# Side-chain substitutions in a minibinder for a clan AA aspartic protease

The target was a clan AA aspartic protease from a Lentimicrobiaceae bacterium, possibly one domain of a longer protein.

Target sequence: MHRYIEIPINIISIEGDGFHLIAEGLINGKSARFVVDTGASRTVFDKERILDYIDNPEFSEKDGISAGIGGTDISSFIFKLEELSFGELSIKDYQAVAMDLSNVNNSYAMLNIPPVDGVIGGDLLYKHKAVISYKLKKMRLTPKQ

The starting design was a 77-residue minibinder: QRLDMRAFSPRAREYLRRHLDRIDAVLDARPDEKIAAQAGFFFSGSLIAAVKFENGNVLVIRIDRRDRLRLRIIERN

Predicted starting complex, target first:
């Protein structure tokens, strides 16, 4: 039995840099924007913006986590999400990583791109057998049962 | 005028330092365009930096994994 879900992606052309892929999901049931970065090893959430989704999160510092976007010179923190979902795919009790993404969002603001709440990285993409279609402008994910 | 390198992470500074002669040349060619804001981040292993001028123009700086520099002015005219 083969099951997958499909998420529309918005492909944003940045003159001078190429294309950035934006996907929408839900953090604890509330709408969130993510940039998809196959070059990032870890899925990460913006430390400040996550406060809009979680009351009083418990952060634990963890050195050395790289997201591709933030690099290894940015502190990262571990916290727990009750639910992260993309379409019908739902991940409950998710151990998540927060980093300061203000550099990403400040750069996006200069380019008139709305802010993102996180970066979808290779950990999530690999675990859920992601297939990205530029032609169809969507991303396929396989739920894990 | 010059980039304020303190606005960038240590890793981003490392990348930018290798190309300051070309970046500074672009800034020197535009002496009337004062820098209002700067930010940079890594995406898929490339540094992407944006320099916003007070007139609304934006200099986009990209330095890829192979240390290749691309500079682009986005004009608001």
């Amino acid at each position: 039995m083969h099951r997958y879900i499909e998420i529309p992606i918005n492909i944003i052309s940045i003159e001078g840099d190429g294309f950035h892929l934006i996907a929408e999901g839900l953090i604890n049931g509330k709408s969130a924007r993510f940039v998809v970065d196959t070059g990032a090893s870890r899925t990460v959430f913006d430390k400040e913006r996550i406060l809009d989704y979680i009351d009083n999160p418990e952060f634990s510092e963890k050195d050395g986590i790289s997201a591709g976007i933030g690099g290894t010179d940015i502190s990262s923190f571990i916290f727990k999400l009750e639910e992260l979902s993309f379409g019908e795919l739902s991940i409950k009790d998710y151990q998540a990583v927060a980093m300061d993404l203000s550099n990403v969002n400040n750069s996006y603001a200069m380019l008139n791109i709305p802010p993102v709440d996180g970066v979808i990285g290779g950990d999530l993409l690999y675990k859920h057998k992601a297939v990205i279609s530029y032609k169809l402008k969507k991303m396929r994910l396989t739920p894990k049962q | 005028q010059r980039l304020d390198m303190r606005a960038f992470s240590p890793r981003a500074r490392e990348y930018l330092r290798r190309h300051l002669d070309r970046i500074d040349a672009v800034l020197d060619a535009r002496p009337d365009e004062k820098i209002a804001a700067q930010a940079g981040f890594f995406f898929s292993g490339s540094l992407i930096a944006a320099v916003k001028f007070e007139n609304g123009n934006v200099l986009v700086i990209r330095i890829d994994r192979r240390d290749r520099l691309r500079l682009r002015i986005i004009e608001r005219n």

The site on the target spanned a helical stretch from Asn103 to Leu111, a strand-and-loop segment from Ile14 to His20, a strand from Val35 to Asp37, and nearby loop residues including Gly71 and Asp73. Binding was never measured; every structure and outcome here came from a prediction model. All substitutions were in the binder, and each design was made from the running best and compared with it.

## 1. R11K

R11K scored level with the starting design. In the binder's first helix, Arg11 had grazed target Gly71, whereas lysine lay against target Gly70. Both side chains are long, flexible and positive, which probably made them interchangeable here.

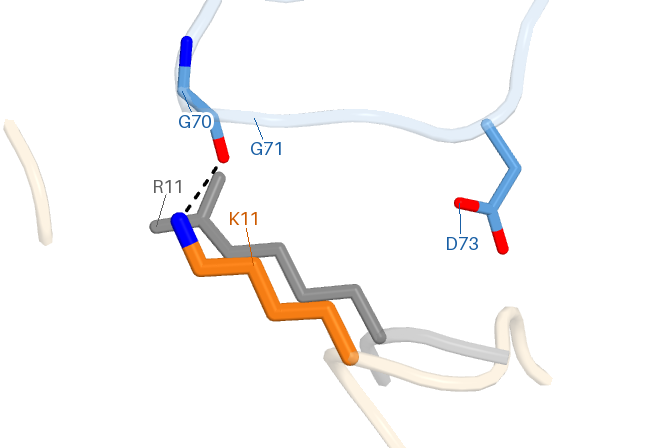
R11K near target Gly70, Gly71 and Asp73, with the old side chain gray, the new one orange and target residues blue. Throughout, dashed lines are the polar contacts of just the one model drawn; the text counts only contacts that most of the models share.

## 2. R62Y

R62Y left predicted binding about unchanged. Arg62, on the binder's third strand, had only brushed target Asp17; tyrosine hydrogen-bonded to it and rested against both it and target Ile14. Binder Ile48 and Val60 gained contacts with target His20 and Leu111, respectively, while binder Pro10 lost target Asp73 and binder Ala39 lost target Ser107. The gains and losses may have cancelled.

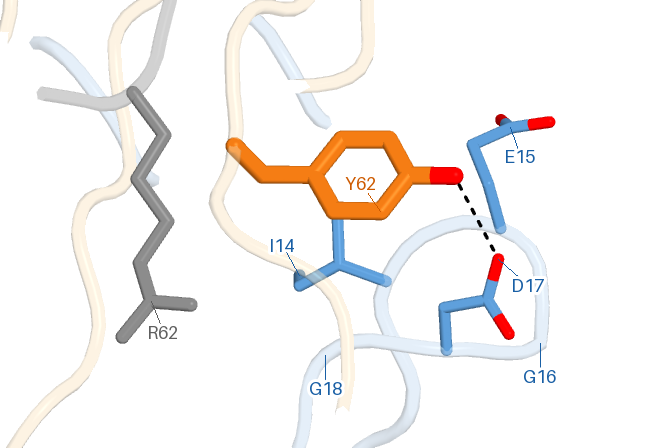
R62Y beside target residues Ile14 to Gly18.

## 3. F41L

F41L was predicted to bind far worse. Phe41, on the binder's first strand, had nestled among target His20, Asn103, Val104, Ser107 and Tyr108. With leucine, the model could not place the binder reliably. Hydrophobicity alone seemed insufficient at a spot that suited a broad, flat ring.

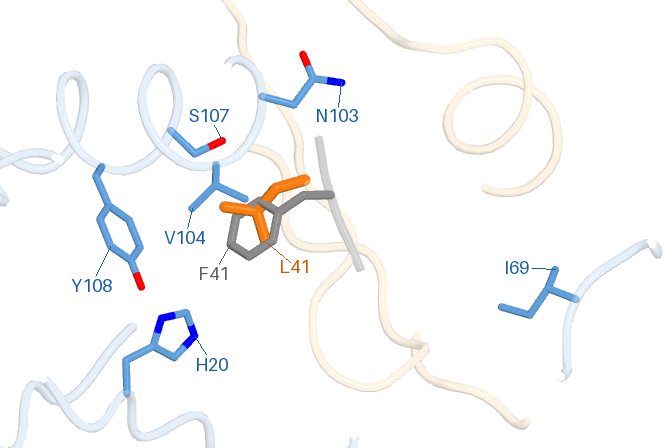
F41L among target His20, Asn103, Val104, Ser107 and Tyr108.

## 4. F41M

F41M also scored below the running best, though less severely. Methionine kept the ring's contacts with the target helix but lost target His20. Its flexible chain may have adapted better than branched leucine without fully replacing phenylalanine.

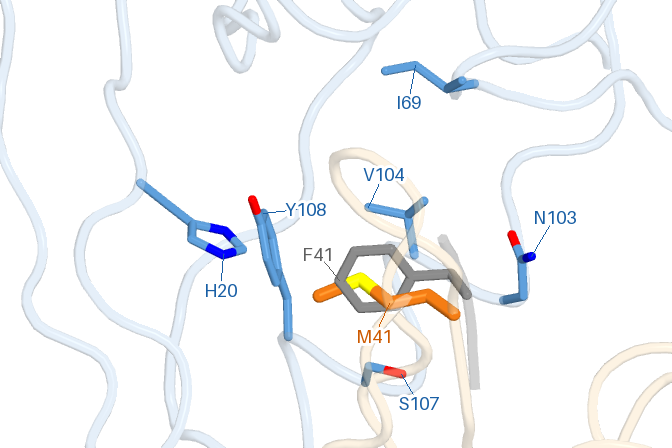
F41M with target His20, Asn103, Val104, Ser107 and Tyr108.

## 5. F43T

The predicted effect of F43T was strongly negative. Phe43, on the same binder strand, had covered target His20, Val35 and Asp37, and the threonine variant had no dependable binding mode. A small, polar side chain probably left that surface unfilled.

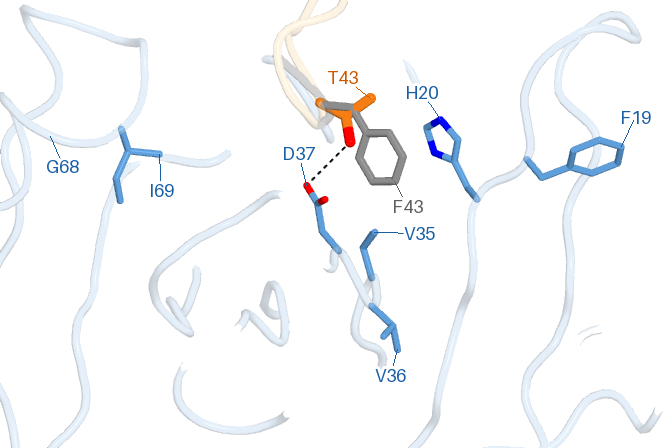
F43T near target His20, Val35 and Asp37.

## 6. A39K

A39K was predicted to weaken binding sharply. Binder Ala39, also on the first strand, had sat against Asn106 and Ser107 of the target helix. Lysine left the complex uncertain, perhaps because a long, charged chain could not fit where a methyl group had.

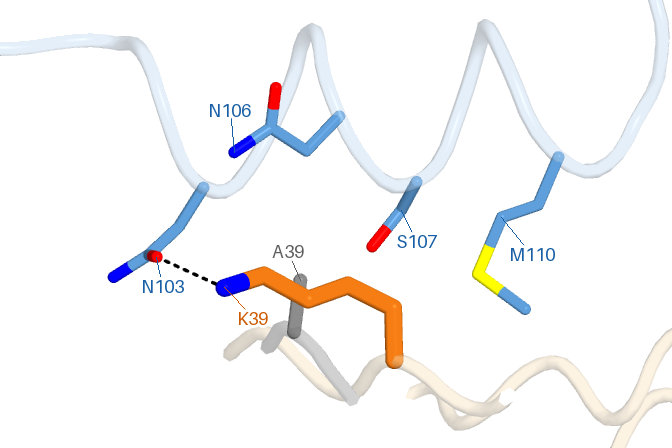
A39K facing target Asn103, Asn106, Ser107 and Met110.

## 7. F41M/F43W/I48M

F41M/F43W/I48M was expected to be a weaker binder, and its placement was uncertain. It replaced both interface phenylalanines along with second-strand Ile48, which had lightly touched target His20. F41M had already scored lower alone, so the effects of the larger tryptophan ring and of Met48 remained unknown.

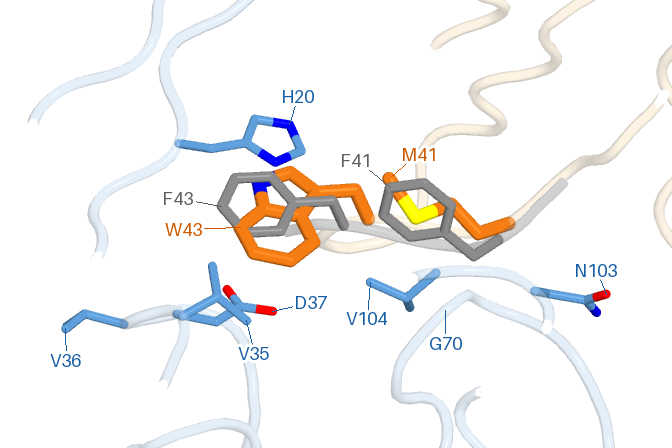
F41M and F43W with target His20, Val35, Asp37, Asn103 and Val104.

## 8. F42L/F43L/A50S

F42L/F43L/A50S scored far below the running best. Binder Phe42 had skimmed target Ile69 and Gly70, and second-strand Ala50 had leaned on target Met110. No convincing complex formed. Loss of the Phe43 ring was a plausible cause, but so was a polar serine beside the methionine.

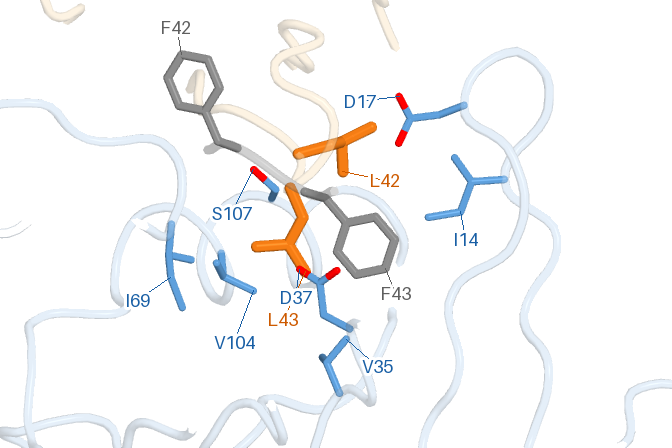
F43L and F42L near target Val35, Asp37 and Ile69.

## 9. F43I/V58I/I74V

For F43I/V58I/I74V, the predicted effect was again strongly negative, with no reliable docking. Binder Val58, on the third strand, had been marginally in touch with target Met110 and Leu111, and fourth-strand Ile74 with target Glu15 and Leu111. Those two changes were conservative, making the missing ring at 43 the likelier, though unproven, cause.

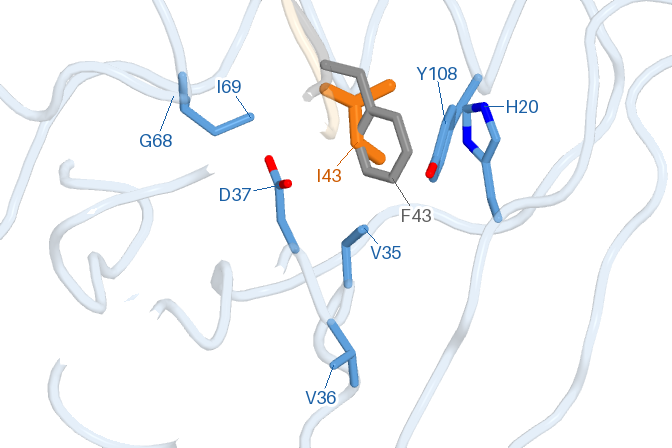
F43I beside target His20, Val35, Val36 and Asp37.

## 10. R62E

R62E was predicted to bind much worse, and the model lost confidence in the complex. The substitution reversed the charge next to target Asp17, with Glu15 nearby. Since uncharged tyrosine had been tolerated, repulsion between carboxylates was a likelier explanation than the absence of arginine.

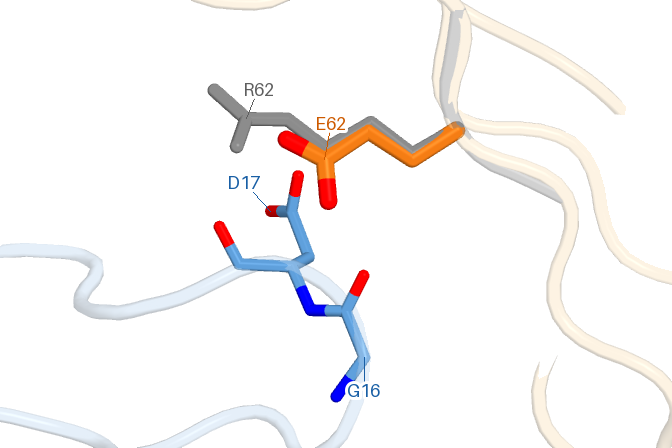
R62E laid onto the earlier design's pose, near target Gly16 and Asp17.

## 11. A39Q

A39Q scored below the running best. Alanine's fit against target Asn106 and Ser107 gave way to an uncertain complex. Glutamine cost less than lysine had, but it is uncharged, so its penalty suggested that length was itself a problem.

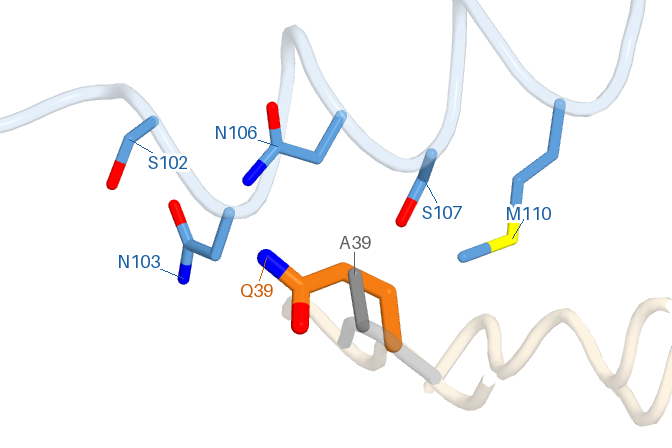
A39Q facing target Asn103, Asn106, Ser107 and Met110.

## 12. Q38L

Q38L was predicted to weaken binding. On the binder's first strand, glutamine and leucine each made only glancing contact with target Met110, so the added hydrophobicity brought no new packing. Binder Pro10 also lost target Asp73, but the contacts did not clearly explain the decline.

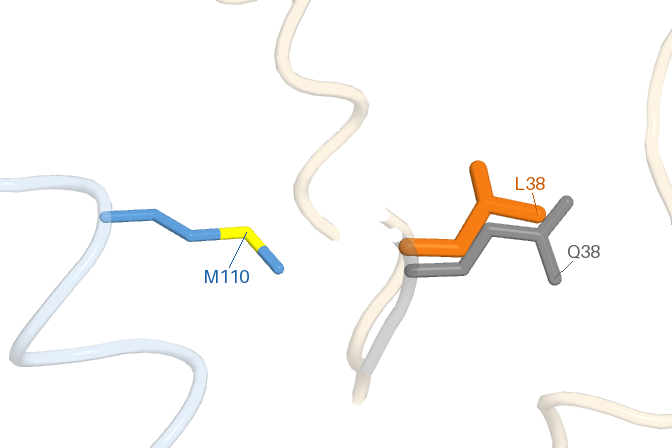
Q38L beside target Met110.

## 13. R72P

R72P was expected to be a weaker binder. Arg72, on the binder's fourth strand, had lain against target Glu15, and the proline variant could not be positioned with confidence. Proline removed a positive charge near an acid and, lacking a backbone NH, may also have disrupted the strand.

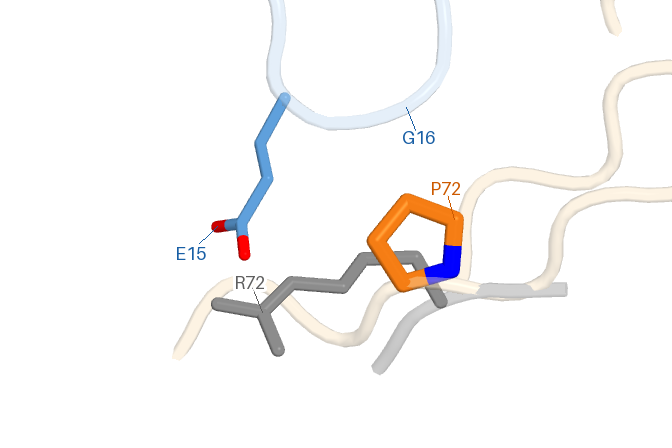
R72P near target Glu15 and Gly16.

## 14. A37K/A50L/R65Y

A37K/A50L/R65Y had no clear predicted effect, so the starting design was still the running best. First-strand Lys37 pressed against target Met110, which alanine had scarcely reached, and Leu50 extended its position's contacts from Met110 to target Ser107 and Leu111. In a binder loop, Tyr65 lost arginine's faint contact with target Gly39. Opposing effects could have been hidden in the combination.

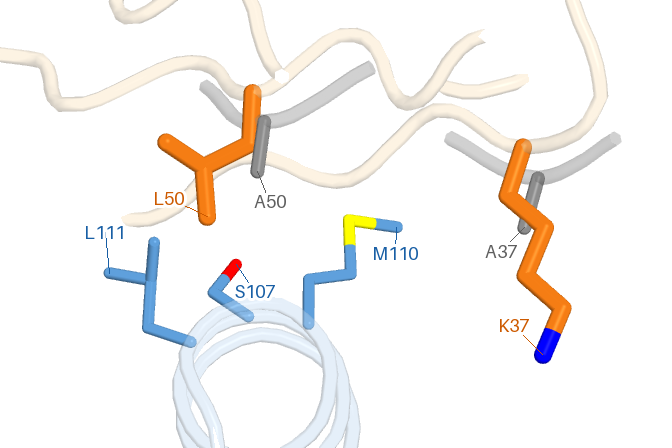
A50L and A37K against target Ser107, Met110 and Leu111.

## 15. R62S

R62S was predicted to bind better and became the running best. Serine made no persistent target contact, giving up arginine's slight touch on target Asp17, and binder Pro10 lost target Asp73. These contacts did not account for the gain. With tyrosine neutral and glutamate strongly unfavorable, a small, uncharged residue may simply have been easiest to accommodate.

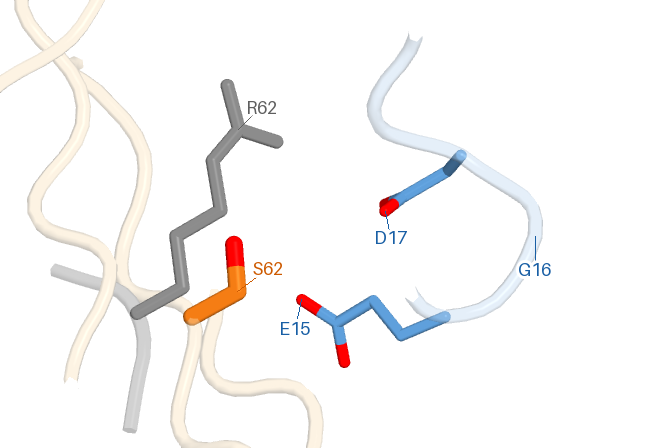
R62S near target Glu15, Gly16 and Asp17.

## 16. A37Q

A37Q scored below the new running best. Like lysine before it, glutamine at binder position 37 reached target Met110 more fully than alanine did. The extra contact brought no predicted benefit, and the reason for the drop was not evident.

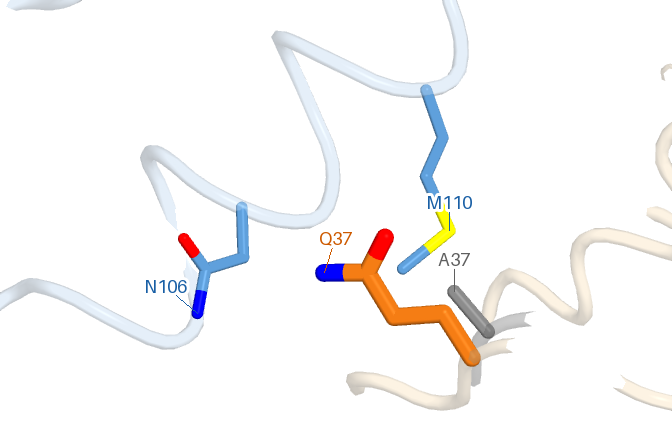
A37Q beside target Asn106 and Met110.

## 17. A50V

A50V was predicted to strengthen binding greatly and was carried forward with R62S. Binder Ala50 had met only target Met110, while valine also reached Ser107 and Leu111. Its compact, branched side chain favors strands and probably filled a hydrophobic gap against the helix. Leucine had reached the same residues without a net gain, but amid other substitutions, so the two could not be compared directly.

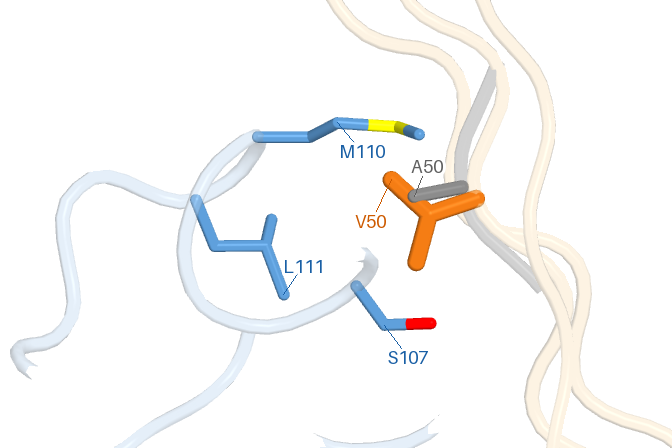
A50V against target Ser107, Met110 and Leu111.

## 18. R70T

R70T scored about the same as the running best and was not kept. Fourth-strand Arg70 had rested against target Asp17 and hydrogen-bonded to its backbone; threonine contacted target Gly16 instead. Binder Arg76 also lost target Leu111. The arginine's hydrogen bond thus appeared dispensable.

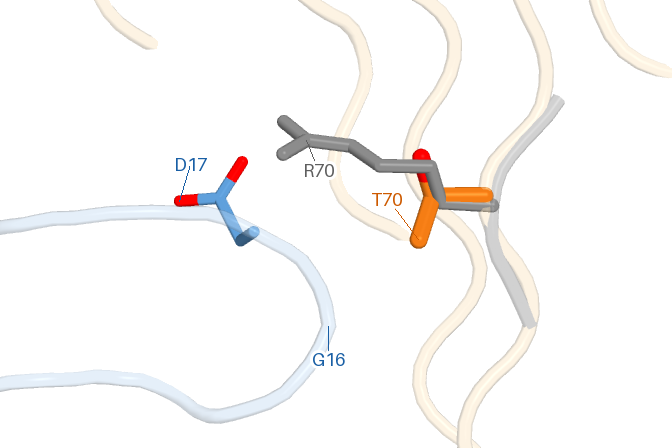
R70T near target Gly16 and Asp17.

## 19. P10E/A39S/G40A

The predicted effect of P10E/A39S/G40A was positive, and all three substitutions were kept. Binder Ser39 retained alanine's contacts with target Asn106 and Ser107 while adding hydrogen bonds to Ser107 and the backbone of Asn103. In the binder's first helix, Glu10 brushed target Asp73, where proline no longer had a stable contact. First-strand Ala40, like glycine, only grazed target Asn103 and Ser107. A short hydrogen-bonding side chain at 39 was an appealing explanation, but no variant isolated it.

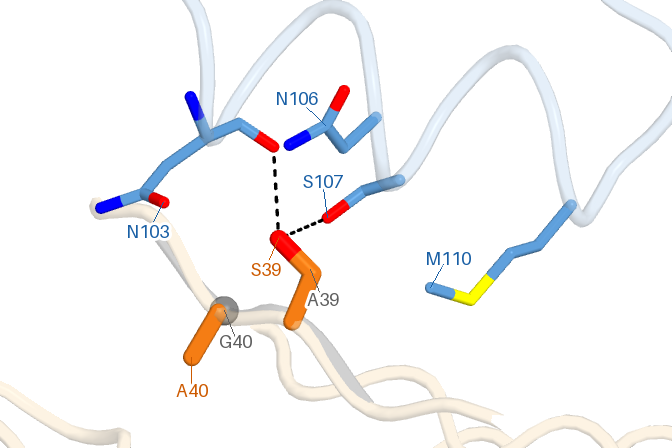
A39S and G40A facing target Asn103, Asn106, Ser107 and Met110.

## The overall best design

The overall best design carried P10E/A39S/G40A/A50V/R62S: QRLDMRAFSERAREYLRRHLDRIDAVLDARPDEKIAAQSAFFFSGSLIAVVKFENGNVLVISIDRRDRLRLRIIERN

It scored far above the start, with a confidently modelled interface. In this complex, binder Ser62 did hydrogen-bond to target Asp17, and binder Arg70 formed a salt bridge with the same residue. Binder Ser44 kept its original hydrogen bonds to target Asp37, and binder Arg76 hydrogen-bonded to the backbone of target Met110 and Leu111.

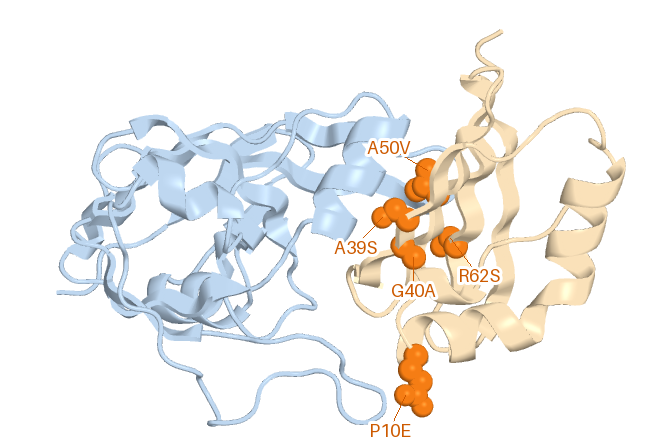
The final complex, with the target pale blue, the binder pale orange and side chains that differ from the start as orange spheres.

## What this target wants from a binder

The predictions favored phenylalanine at binder positions 41 and 43, the first between target His20 and the helix, the second over His20, Val35 and Asp37. Every design that replaced either scored lower. Along the target helix, they favored valine at binder position 50, against Ser107, Met110 and Leu111, and a small residue at 39, with serine able to hydrogen-bond there. Near the target's acidic Glu15 and Asp17, they favored small, uncharged serine at binder position 62 and arginine over proline at 72. Binder Ser44 anchored target Asp37 in the models but was never varied.

The predictions argued against smaller, nonaromatic residues at binder positions 41 and 43, long side chains at 39, a negative charge at 62, glutamine at 37 and leucine at 38. Extra contacts alone did not reliably improve predicted binding.